# Fitting an antibody Fv to a cupin surface

This site on a cupin type-2 domain-containing protein poses a mixed chemical problem. Aromatic and aliphatic side chains lie among carboxylates and glycine-rich loops, so a binder has to cover nonpolar surface while compensating any polar groups that it takes out of water.

Target sequence: MKVIHPQDAQFFMDGPEVCRQYIATEKITFGTSTLLPGQTGGTDPGHGEGHEIFYCSRGHVAVFNRDSEKYYELREGDILLIEEGEPHQISNIGTETAVITWSCAPHA

Starting Fv: VH: QVQLQESGPGLVKPSQTLSLTCSFSGFSSSNPSMDAGWIRQPSGKGLEWLAHIEHMDLKRYNPSLKSRLTISKDTSKNQVSLKITSVTAADTAVYFCAHGLPKKRRFDYWGQGTLVTVSS VL: DIQMTQSTSSLSASVGDRVTITCRASQSISKYLNWYQQKPGKAVKLLIYYADVLQSGVPSRFSGSGSGTDYTLTISSLQQEDFATYFCQQSKSKPWTFGQGTKLEIK

The two are predicted to dock like this:
């Protein structure tokens, strides 16, 4: 067992989206994304070999799939399953800071 | 903006180990991501991906070369290194390092490359 | 391994021309396709990722298209600085593989 603290996470930006990756093994990734009100993250091309889960930990977001041209709204407590190869882009459509927790299995 | 610079020996004799270093600079944060890949290009030929190391030290190798490759990083020096053992003339190429996260599936920033010639 | 083929190794064109460069994968790569520009003595530059997404700072005269196995890079009005070698690269599965390149030369 291992505890991973926020200061030990890999920090990176995807446009205005603030990303923290806590876990990156061959079997799984885990991290968080933070967006201020009105911000839209970068386009993610999707996971060709696995699934991704978004958990809306705080706020209100829309997730855009550019291939299907559909939006999926997530409120606090909602989960989105992103299947193999599904592209996605997160927009904060609420009035508070949004936090999305994400995980991919397996790792890309 | 992240900048990368390769350094290498220029000339290596057959059967020796080739050692390459990629130096990172231009970070805008105190704990920058040092995800890096190595790509090579023989003269007049295409590009060949060799290896990738993630910030969290997950390593991936081209299967055709895996037994001869070792990638590592030294975060205190902002360096990523590649070793290729038992070199032959077929390893003569320009060697590039490039920055990119595996989840983004691309190389955002590249070095200028360094020529390595394997010759007796 | 997924093989990437750029059937044209060299193209001649004039400033102002519309140019297309093609790339074919040996199997479907589901738009996991990037385009890079290489000039002698300079760092390689990412132009397009995920088949058609323009990298930040790249001029809008560059565009990408395609799906499945067939992909194109288009330069809508060629500029003097666009004479370079162009590579496609699949990022669907490792090892990530590159096309052999298309050199764009001035007429």
């Amino acid at each position: 067992m291992k505890v991973i603290h926020p200061q030990d996470a890999q920090f990176f930006m995807d446009g205005p989206e603030v990303c923290r990756q806590y876990i990156a093994t061959e079997k799984i990734t885990f991290g968080t994304s933070t967006l201020l009100p009105g911000q839209t993250g970068g386009t993610d091309p999707g996971h060709g070999e696995g699934h991704e889960i978004f958990y809306c930990s705080r706020g209100h977001v829309a997730v855009f799939n550019r291939d299907s041209e559909k939006y999926y709204e997530l409120r606090e407590g909602d989960i989105l399953l992103i299947e193999e190869g599904e592209p996605h882009q997160i927009s904060n459509i609420g009035t508070e800071t949004a936090v999305i927790t994400w995980s991919c299995a397996p790792h890309a | 903006q992240v900048q990368l610079q390769e350094s290498g020996p220029g000339l290596v004799k057959p059967s020796q180990t080739l050692s390459l270093t990629c130096s990172f600079s231009g970070f805008s944060s105190s704990n920058p991501s040092m995800d890096a890949g190595w790509i090579r290009q023989p003269s007049g030929k295409g590009l060949e991906w060799l290896a990738h190391i993630e910030h969290m030290d997950l390593k991936r190798y081209n299967p055709s070369l895996k037994s001869r490759l070792t990638i590592s990083k030294d975060t205190s020096k902002n360096q990523v290194s590649l070793k290729i053992t038992s070199v032959t003339a077929a390893d003569t190429a320009v060697y590039f390092c490039a920055h990119g996260l595996p989840k983004k599936r691309r190389f955002d920033y590249w070095g200028q490359g360094t020529l390595v010639t394997v010759s007796s | 391994d997924i093989q990437m083929t750029q059937s044209t190794s060299s193209l001649s064109a004039s400033v102002g021309d519309r140019v297309t460069i093609t790339c074919r994968a040996s199997q479907s790569i589901s738009k996991y396709l990037n385009w890079y520009q290489q000039k002698p003595g300079k760092a390689v530059k990412l132009l397009i990722y995920y088949a058609d997404v323009l990298q930040s700072g790249v001029p809008s005269r560059f565009s990408g298209s395609g799906s499945g196995t067939d992909y194109t890079l288009t330069i809508s009005s060629l500029q003097q600085e666009d004479f370079a070698t162009y590579f496609c690269q699949q990022s669907k599965s490792k090892p990530w593989t590159f096309g052999q390149g298309t050199k764009l030369e001035i007429k």

All structures and binding outcomes described here came from computation, and none was measured. Binder residues are marked HC (heavy chain) or LC (light chain), and unmarked residues belong to the target. Numbering runs sequentially along each chain and follows no antibody scheme.

## Variant 1: HC Ser33Ala/HC Lys104Arg

In the starting design, HC Ser33 in CDR-H1 hydrogen-bonded to Gln10 and the Phe11 backbone, while HC Lys104 in CDR-H3 lay against Phe12. The calculation showed no real preference, and the starting design was kept.

The alanine still met Gln10 and bonded to Phe11 through its backbone. The arginine formed salt bridges with Asp14, Glu17 and Asp44, but HC Met56 lost packing, which may have offset that gain.

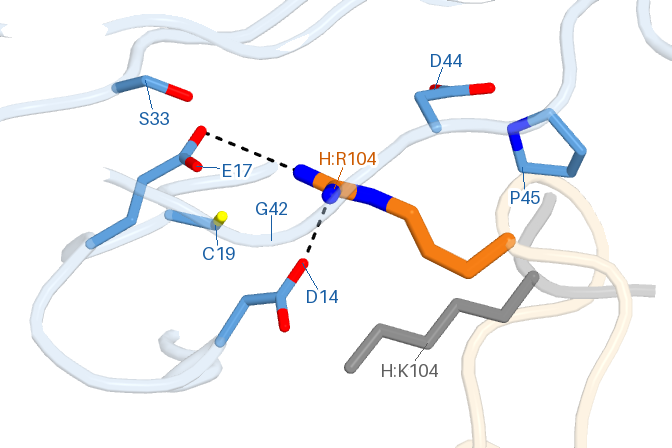
HC Lys104Arg is shown near Asp14, Glu17 and Asp44, with the old side chain gray, the new one orange and target residues blue. These views use one predicted model apiece and draw its polar contacts as dashes; the discussion ignores those that don't recur across predictions.

## Variant 2: HC His55Leu/HC Leu58Asn/LC Asp52Trp

In CDR-H2, HC His55 rested on Gln10 and HC Leu58 on Glu26, while LC Asp52 in CDR-L2 paired with Arg66. This combination was strongly disfavored by the calculation and was dropped.

No reliable pose emerged, so contacts could not explain the result. Exchanging a salt-bridging carboxylate for a bulky indole was one plausible cost.

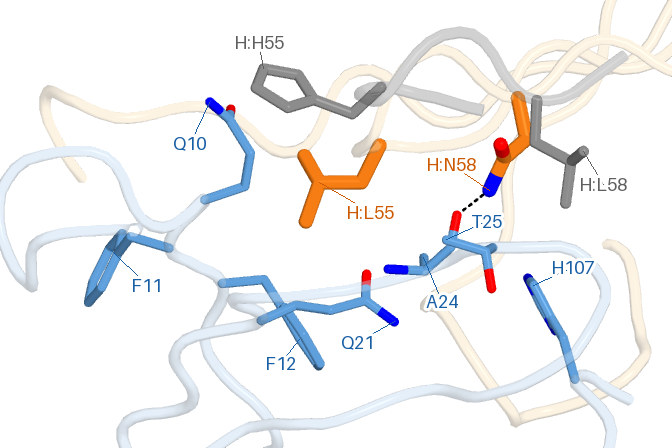
HC Leu58Asn and HC His55Leu appear with Gln10, Gln21, Ala24 and Thr25.

## Variant 3: HC Asn31Asp/HC Arg105Lys/LC Lys94Val

HC Arg105 hydrogen-bonded to the Gly46 backbone, whereas HC Asn31 only grazed Gln7 and Ala9, as LC Lys94 did Ala108. The variant was neither favored nor disfavored, so the starting design stayed.

The new lysine lost the hydrogen bond, and the aspartate and valine found no lasting partners. New contacts from HC Ser30 to Met13 and HC Pro32 to Phe11 perhaps compensated.

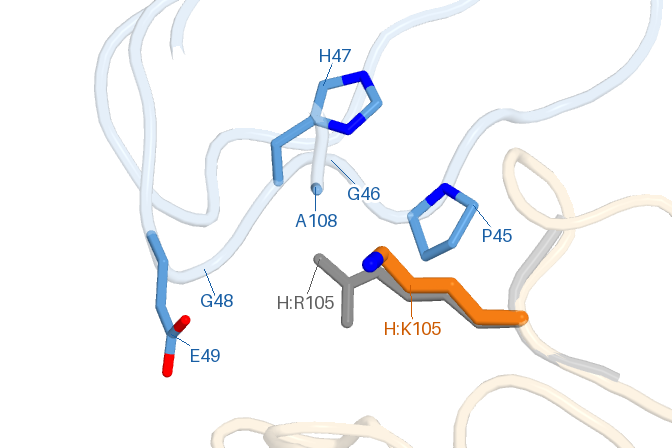
HC Arg105Lys is drawn beside Gly46, His47, Glu49 and Ala108.

## Variant 4: HC Lys104Asp/LC Ser93Gly

HC Lys104 leaned on Phe12, and LC Ser93 in CDR-L3 just reached Glu49. The calculation disfavored the pair, and neither substitution was kept.

The pose was too uncertain to interpret. An aspartate may have been repelled by the carboxylates that arginine had reached from this position, although the glycine could also have loosened its loop.

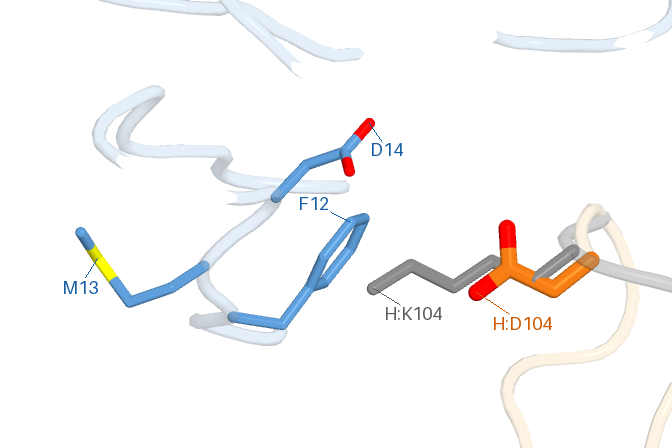
HC Lys104Asp is shown with Phe12, Met13 and Asp14.

## Variant 5: HC His55Leu/HC Lys103Ile

HC His55 packed only against Gln10, and HC Lys103 made glancing contact with Phe12, Asp44 and Trp102. Favored by the calculation, this variant became the best design so far.

HC Leu55 now covered Gln10 and the strand from Gln21 through Ala24, while HC Ile103 met Thr29 and His47. In CDR-H1, HC Asn31 gained hydrogen bonds to the backbones of Gln7, Ala9 and Phe11 as HC Ser33 lost contacts. Leucine probably suited the largely nonpolar strand surface better than histidine did. Its presence in variant 2 suggested that the accompanying substitutions had caused that setback.

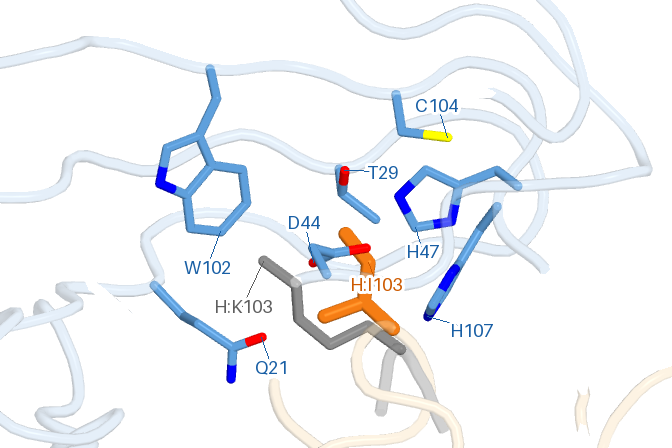
HC Lys103Ile appears among Thr29, Asp44, His47 and Trp102.

## Variant 6: HC Arg106His/LC Tyr49Asn

HC Arg106 formed a salt bridge with Asp14, and the framework residue LC Tyr49 skimmed Asp14, Gly42 and Thr43. The result was disfavored relative to variant 5 and was set aside.

Neither replacement held a steady target contact. Histidine is shorter than arginine and mostly neutral, so the missing ion pair was the likeliest cost.

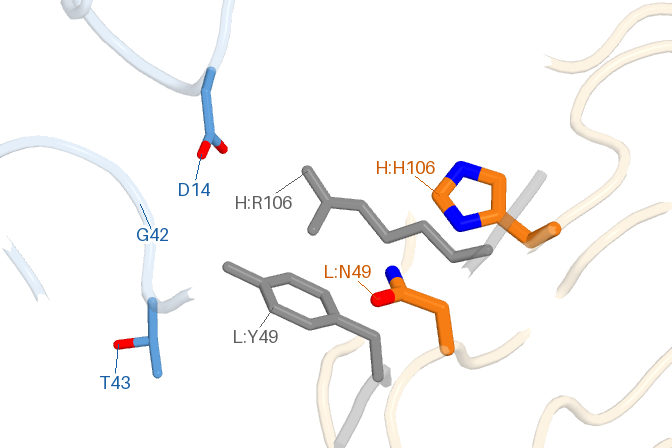
LC Tyr49Asn and HC Arg106His are drawn with Asp14, Gly42 and Thr43.

## Variant 7: HC Asn31His/HC His99Val

HC Asn31 hydrogen-bonded to the target backbone at Gln7, Asp8, Ala9 and Phe11, and HC His99 touched Phe12. The calculation strongly disfavored these substitutions, leaving variant 5 in place.

HC His31 merely rested on Phe11, HC Val99 made no stable contact, and HC Leu55 came away from Tyr22, Ile23 and Ala24. Losing the compact amide may have unseated CDR-H1 and its neighboring loop together.

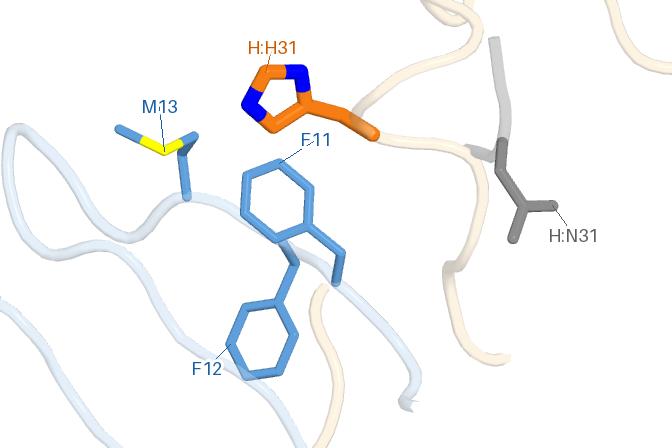
HC Asn31His is shown near Phe11, Phe12 and Met13, with the old binder laid onto the new pose.

## Variant 8: HC Pro32Tyr/HC Leu101Ile

HC Pro32 scarcely reached Gln10 and Phe11, while HC Leu101 sat against Phe12 and Gln21. The pair was favored, and both substitutions entered the best design so far.

HC Tyr32 packed against both Phe11 and Phe12. HC Ile101 stayed on Phe12, which gained a contact from HC Lys104 and lost one from HC His99. An aromatic ring spanning both phenylalanines was an attractive explanation, though the isoleucine may have contributed.

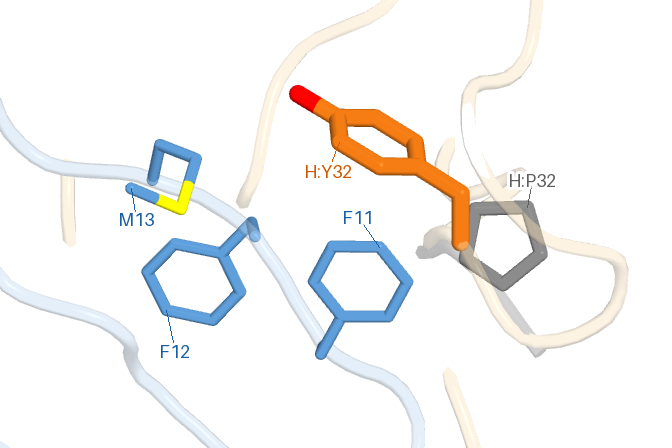
HC Pro32Tyr appears beside Phe11, Phe12 and Met13.

## Variant 9: HC Tyr32Val/HC Arg60Tyr

HC Tyr32 covered the two phenylalanines, and HC Arg60 lay at the fringe of Glu26, His107 and Ala108. Compared with variant 8, this design was disfavored and went no further.

The valine reached only Phe11, and HC Lys104 also left Phe12. A new hydrogen bond from HC Tyr60 to His107 apparently could not make up for the reduced packing.

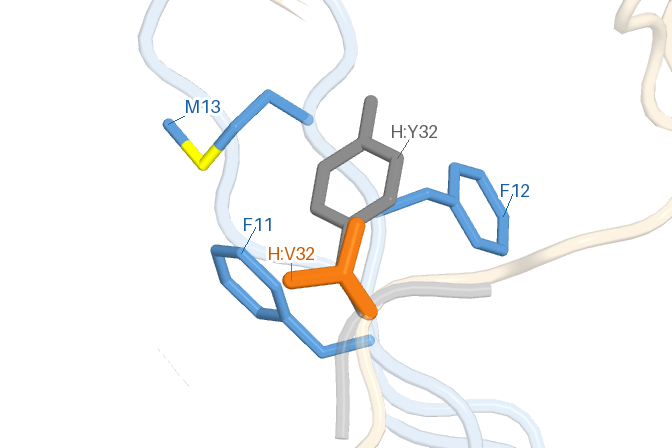
HC Tyr32Val is drawn with Phe11, Phe12 and Met13.

## Variant 10: HC Ser30Arg/HC Ile103Lys/LC Tyr49Leu

HC Ser30 had no regular partner, HC Ile103 by now lay on Trp102, and LC Tyr49 brushed Thr43. The calculation favored this set, making it the best design so far.

The restored HC Lys103 kept the Trp102 contact and added salt bridges to Asp44 and Glu52, while HC Arg105 paired with Glu49. Lysine plausibly fitted because its methylenes can lie on an indole while its amine reaches carboxylates. It had made no such bridges in the starting design, so its value seemed to depend on its surroundings. HC Arg30 and LC Leu49 had no steady target contacts, but indirect effects remained possible.

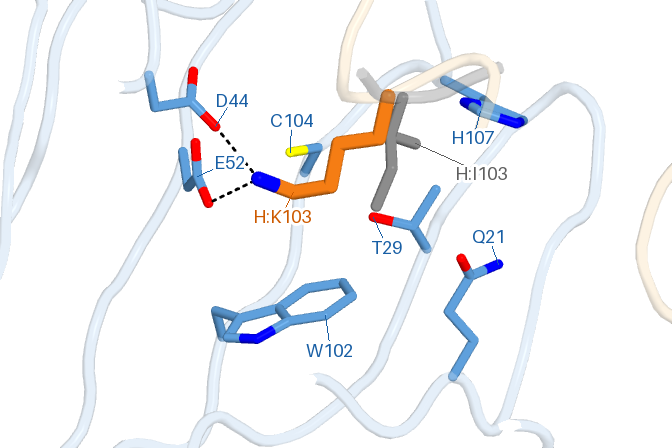
HC Ile103Lys is shown among Asp44, Glu52 and Trp102.

## Variant 11: HC Leu55His/HC Ile101Leu

Both substitutions restored starting residues, replacing the leucine on Gln10 and Gln21 through Ala24, and the isoleucine on Phe12. The reversal was strongly disfavored by the calculation, and variant 10 stood.

The pose shifted, HC His55 retained only Gln10, and HC Asn31 lost its bonds to Gln7 and Phe11. Because HC Leu101 still touched Phe12 and had been tolerated in variant 5, the histidine was the likelier cause.

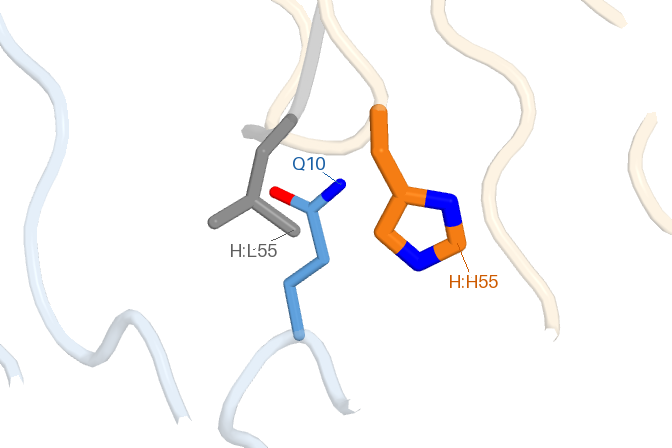
HC Leu55His appears next to Gln10, with the old binder superimposed on the new pose.

## Variant 12: LC Tyr32Trp/LC Asp52Lys

LC Tyr32 in CDR-L1 lay on Pro45 and hydrogen-bonded to the Gly46 and Gly48 backbones, while LC Asp52 bridged to Arg66. The calculation disfavored the changes, and they were discarded.

Tryptophan packed more widely, reaching His47 and Gly85, but traded the glycine hydrogen bonds for one to the Pro45 backbone. The lysine removed the salt bridge and put a positive charge near Arg66. Either change could have outweighed the extra packing.

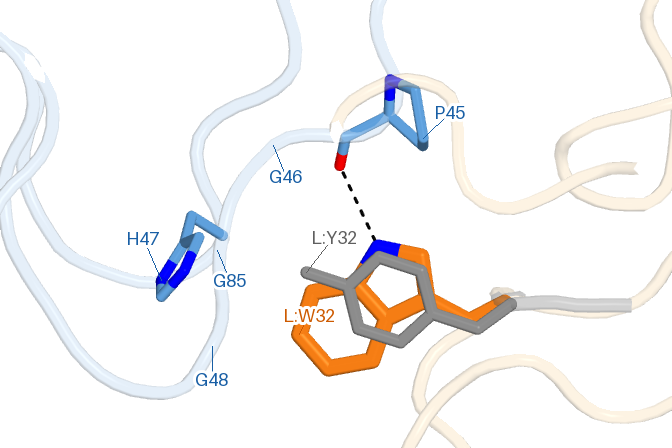
LC Tyr32Trp is drawn with Pro45, Gly46, His47, Gly48 and Gly85.

## Variant 13: HC Ile101His/HC Lys103Asn

Within CDR-H3, HC Ile101 contacted Phe12, and HC Lys103 engaged Asp44, Glu52 and Trp102. This variant was disfavored against variant 10 and was not adopted.

Histidine still met Phe12, but asparagine exchanged all of the lysine's contacts for a hydrogen bond to His107. A short, neutral amide was probably a poor substitute beside the carboxylates.

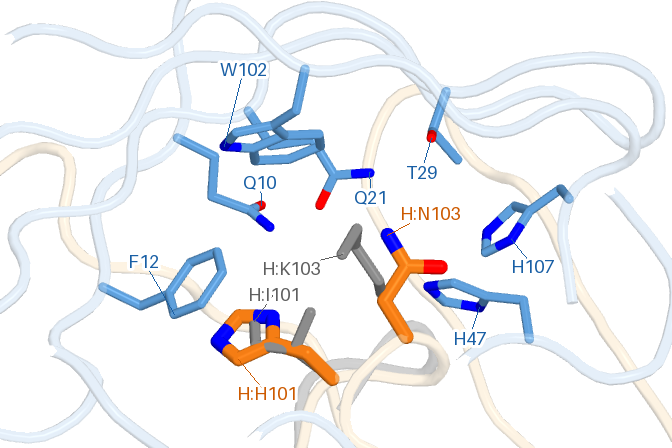
HC Lys103Asn and HC Ile101His are shown with Phe12, Trp102 and His107.

## Variant 14: HC Asn31Thr/HC Tyr32Ile

HC Asn31 bonded to the Gln7 and Phe11 backbones, next to HC Tyr32 on the phenylalanine pair. The calculation disfavored replacing them, so both stayed.

Threonine preserved the main-chain bond to Phe11 but lost the one to Gln7, and isoleucine only grazed Gln10 and Phe11. As with valine earlier, a short, branched side chain at HC position 32 seemed unable to span both rings.

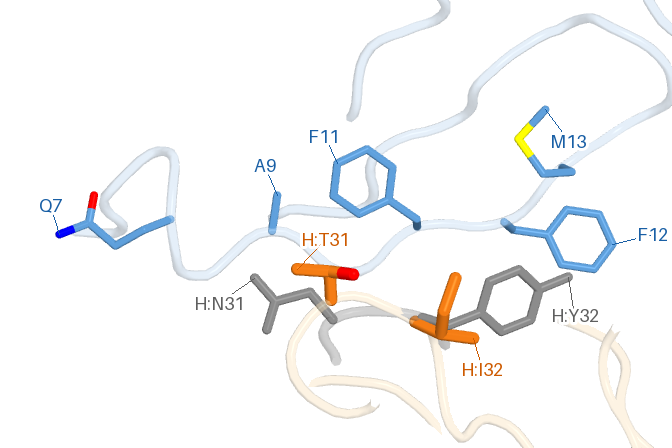
HC Asn31Thr and HC Tyr32Ile appear with Gln7, Phe11 and Phe12.

## Variant 15: HC Glu54Val/LC Lys31His

HC Glu54 in CDR-H2 packed against His107 and hydrogen-bonded to it, while LC Lys31 hardly touched Arg66. The pair was disfavored by the calculation, and variant 10 was retained.

Valine made only marginal contact with Ala24 and His107, and the new histidine had no steady partner. HC Arg60 gained a salt bridge to Glu26, but losing the His107 bond, along with that from LC Tyr32 to Gly46, probably mattered more.

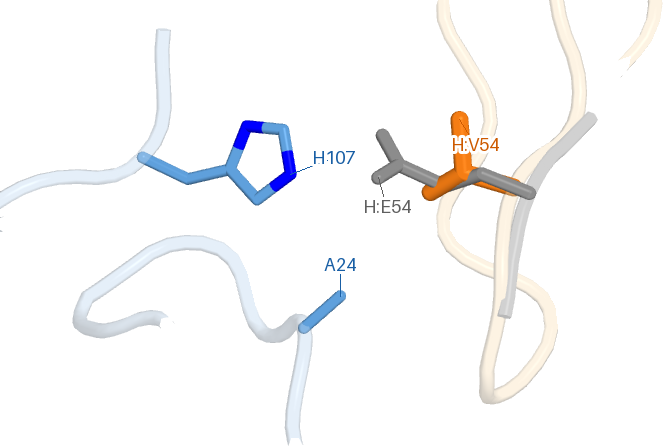
HC Glu54Val is drawn near Ala24 and His107.

## Variant 16: HC Met56Gly/HC Leu58Val/HC Ile101Asn

HC Met56 rested on Ile23, HC Leu58 on Thr25 and HC Ile101 on Phe12. The calculation disfavored this variant by a wide margin, and nothing was carried forward.

Glycine and valine merely skimmed Ala24 and Glu26, and asparagine placed a polar amide against Phe12. LC Tyr32 also lost its hydrogen bonds to Gly46 and Gly48. Stripping nonpolar bulk from two loops at once may have disturbed the seating of the whole Fv.

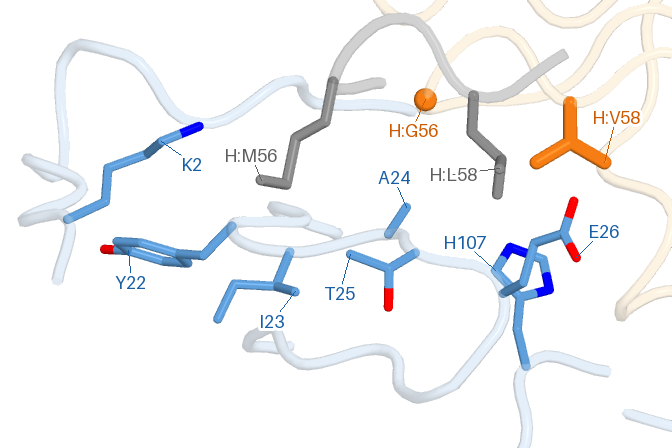
HC Leu58Val and HC Met56Gly are shown along Ile23, Ala24, Thr25 and Glu26.

## Variant 17: HC Asn31Lys/HC Tyr32Ile

HC Asn31 held the backbone at Gln7 and Phe11, and HC Tyr32 lay across Phe11 and Phe12. These substitutions were disfavored relative to variant 10.

Lysine kept only the main-chain bond to Phe11, and isoleucine again missed Phe12. HC Arg30 took over from HC Ser29 against Phe11. The likely costs matched those in variant 14, although neither variant separated the two positions.

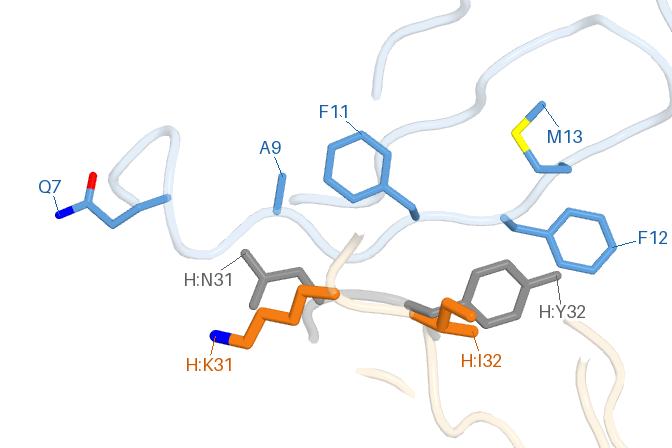
HC Asn31Lys and HC Tyr32Ile appear beside Gln7, Phe11 and Phe12.

## The resulting design

Variant 10 was the best overall, and the calculation strongly favored it over the start. It carried HC Ser30Arg/HC Pro32Tyr/HC His55Leu/HC Leu101Ile/LC Tyr49Leu, and its interface was predicted with confidence.

Final Fv: VH: QVQLQESGPGLVKPSQTLSLTCSFSGFSSRNYSMDAGWIRQPSGKGLEWLAHIELMDLKRYNPSLKSRLTISKDTSKNQVSLKITSVTAADTAVYFCAHGIPKKRRFDYWGQGTLVTVSS VL: DIQMTQSTSSLSASVGDRVTITCRASQSISKYLNWYQQKPGKAVKLLILYADVLQSGVPSRFSGSGSGTDYTLTISSLQQEDFATYFCQQSKSKPWTFGQGTKLEIK

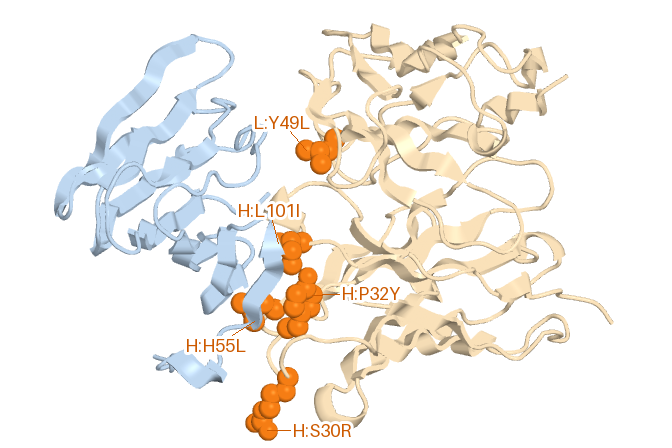
The whole final complex is shown with the target pale blue, the binder pale orange and the side chains that differ from the start as orange spheres.

## What this target wants from a binder

The predictions favored nonpolar coverage of the target's strands. HC Leu55 lay across Gln10 and Gln21 through Ala24, supported by HC Met56 and HC Leu58. The aromatic HC Tyr32 spanned Phe11 and Phe12, with the aliphatic HC Ile101 also on Phe12.

Against the acidic residues, they favored long, positive side chains in CDR-H3. HC Lys103 reached Asp44 and Glu52 while lying on Trp102, HC Lys104 paired with Asp14 and Asp44, HC Arg105 with Glu49, and HC Arg106 with Asp14. Specific polar partners completed the modelled interface: HC Asn31 for the backbone at Gln7 and Phe11, HC Glu54 for His107, LC Tyr32 for the backbone at Gly46 and Gly48, and LC Asp52 for Arg66.

The predictions went against variants that returned histidine to HC position 55, put valine or isoleucine at HC position 32, trimmed the nonpolar residues of CDR-H2, or removed established salt bridges. Since every variant combined substitutions, these assignments remained inferences, best supported where several variants agreed, as at HC positions 32 and 55.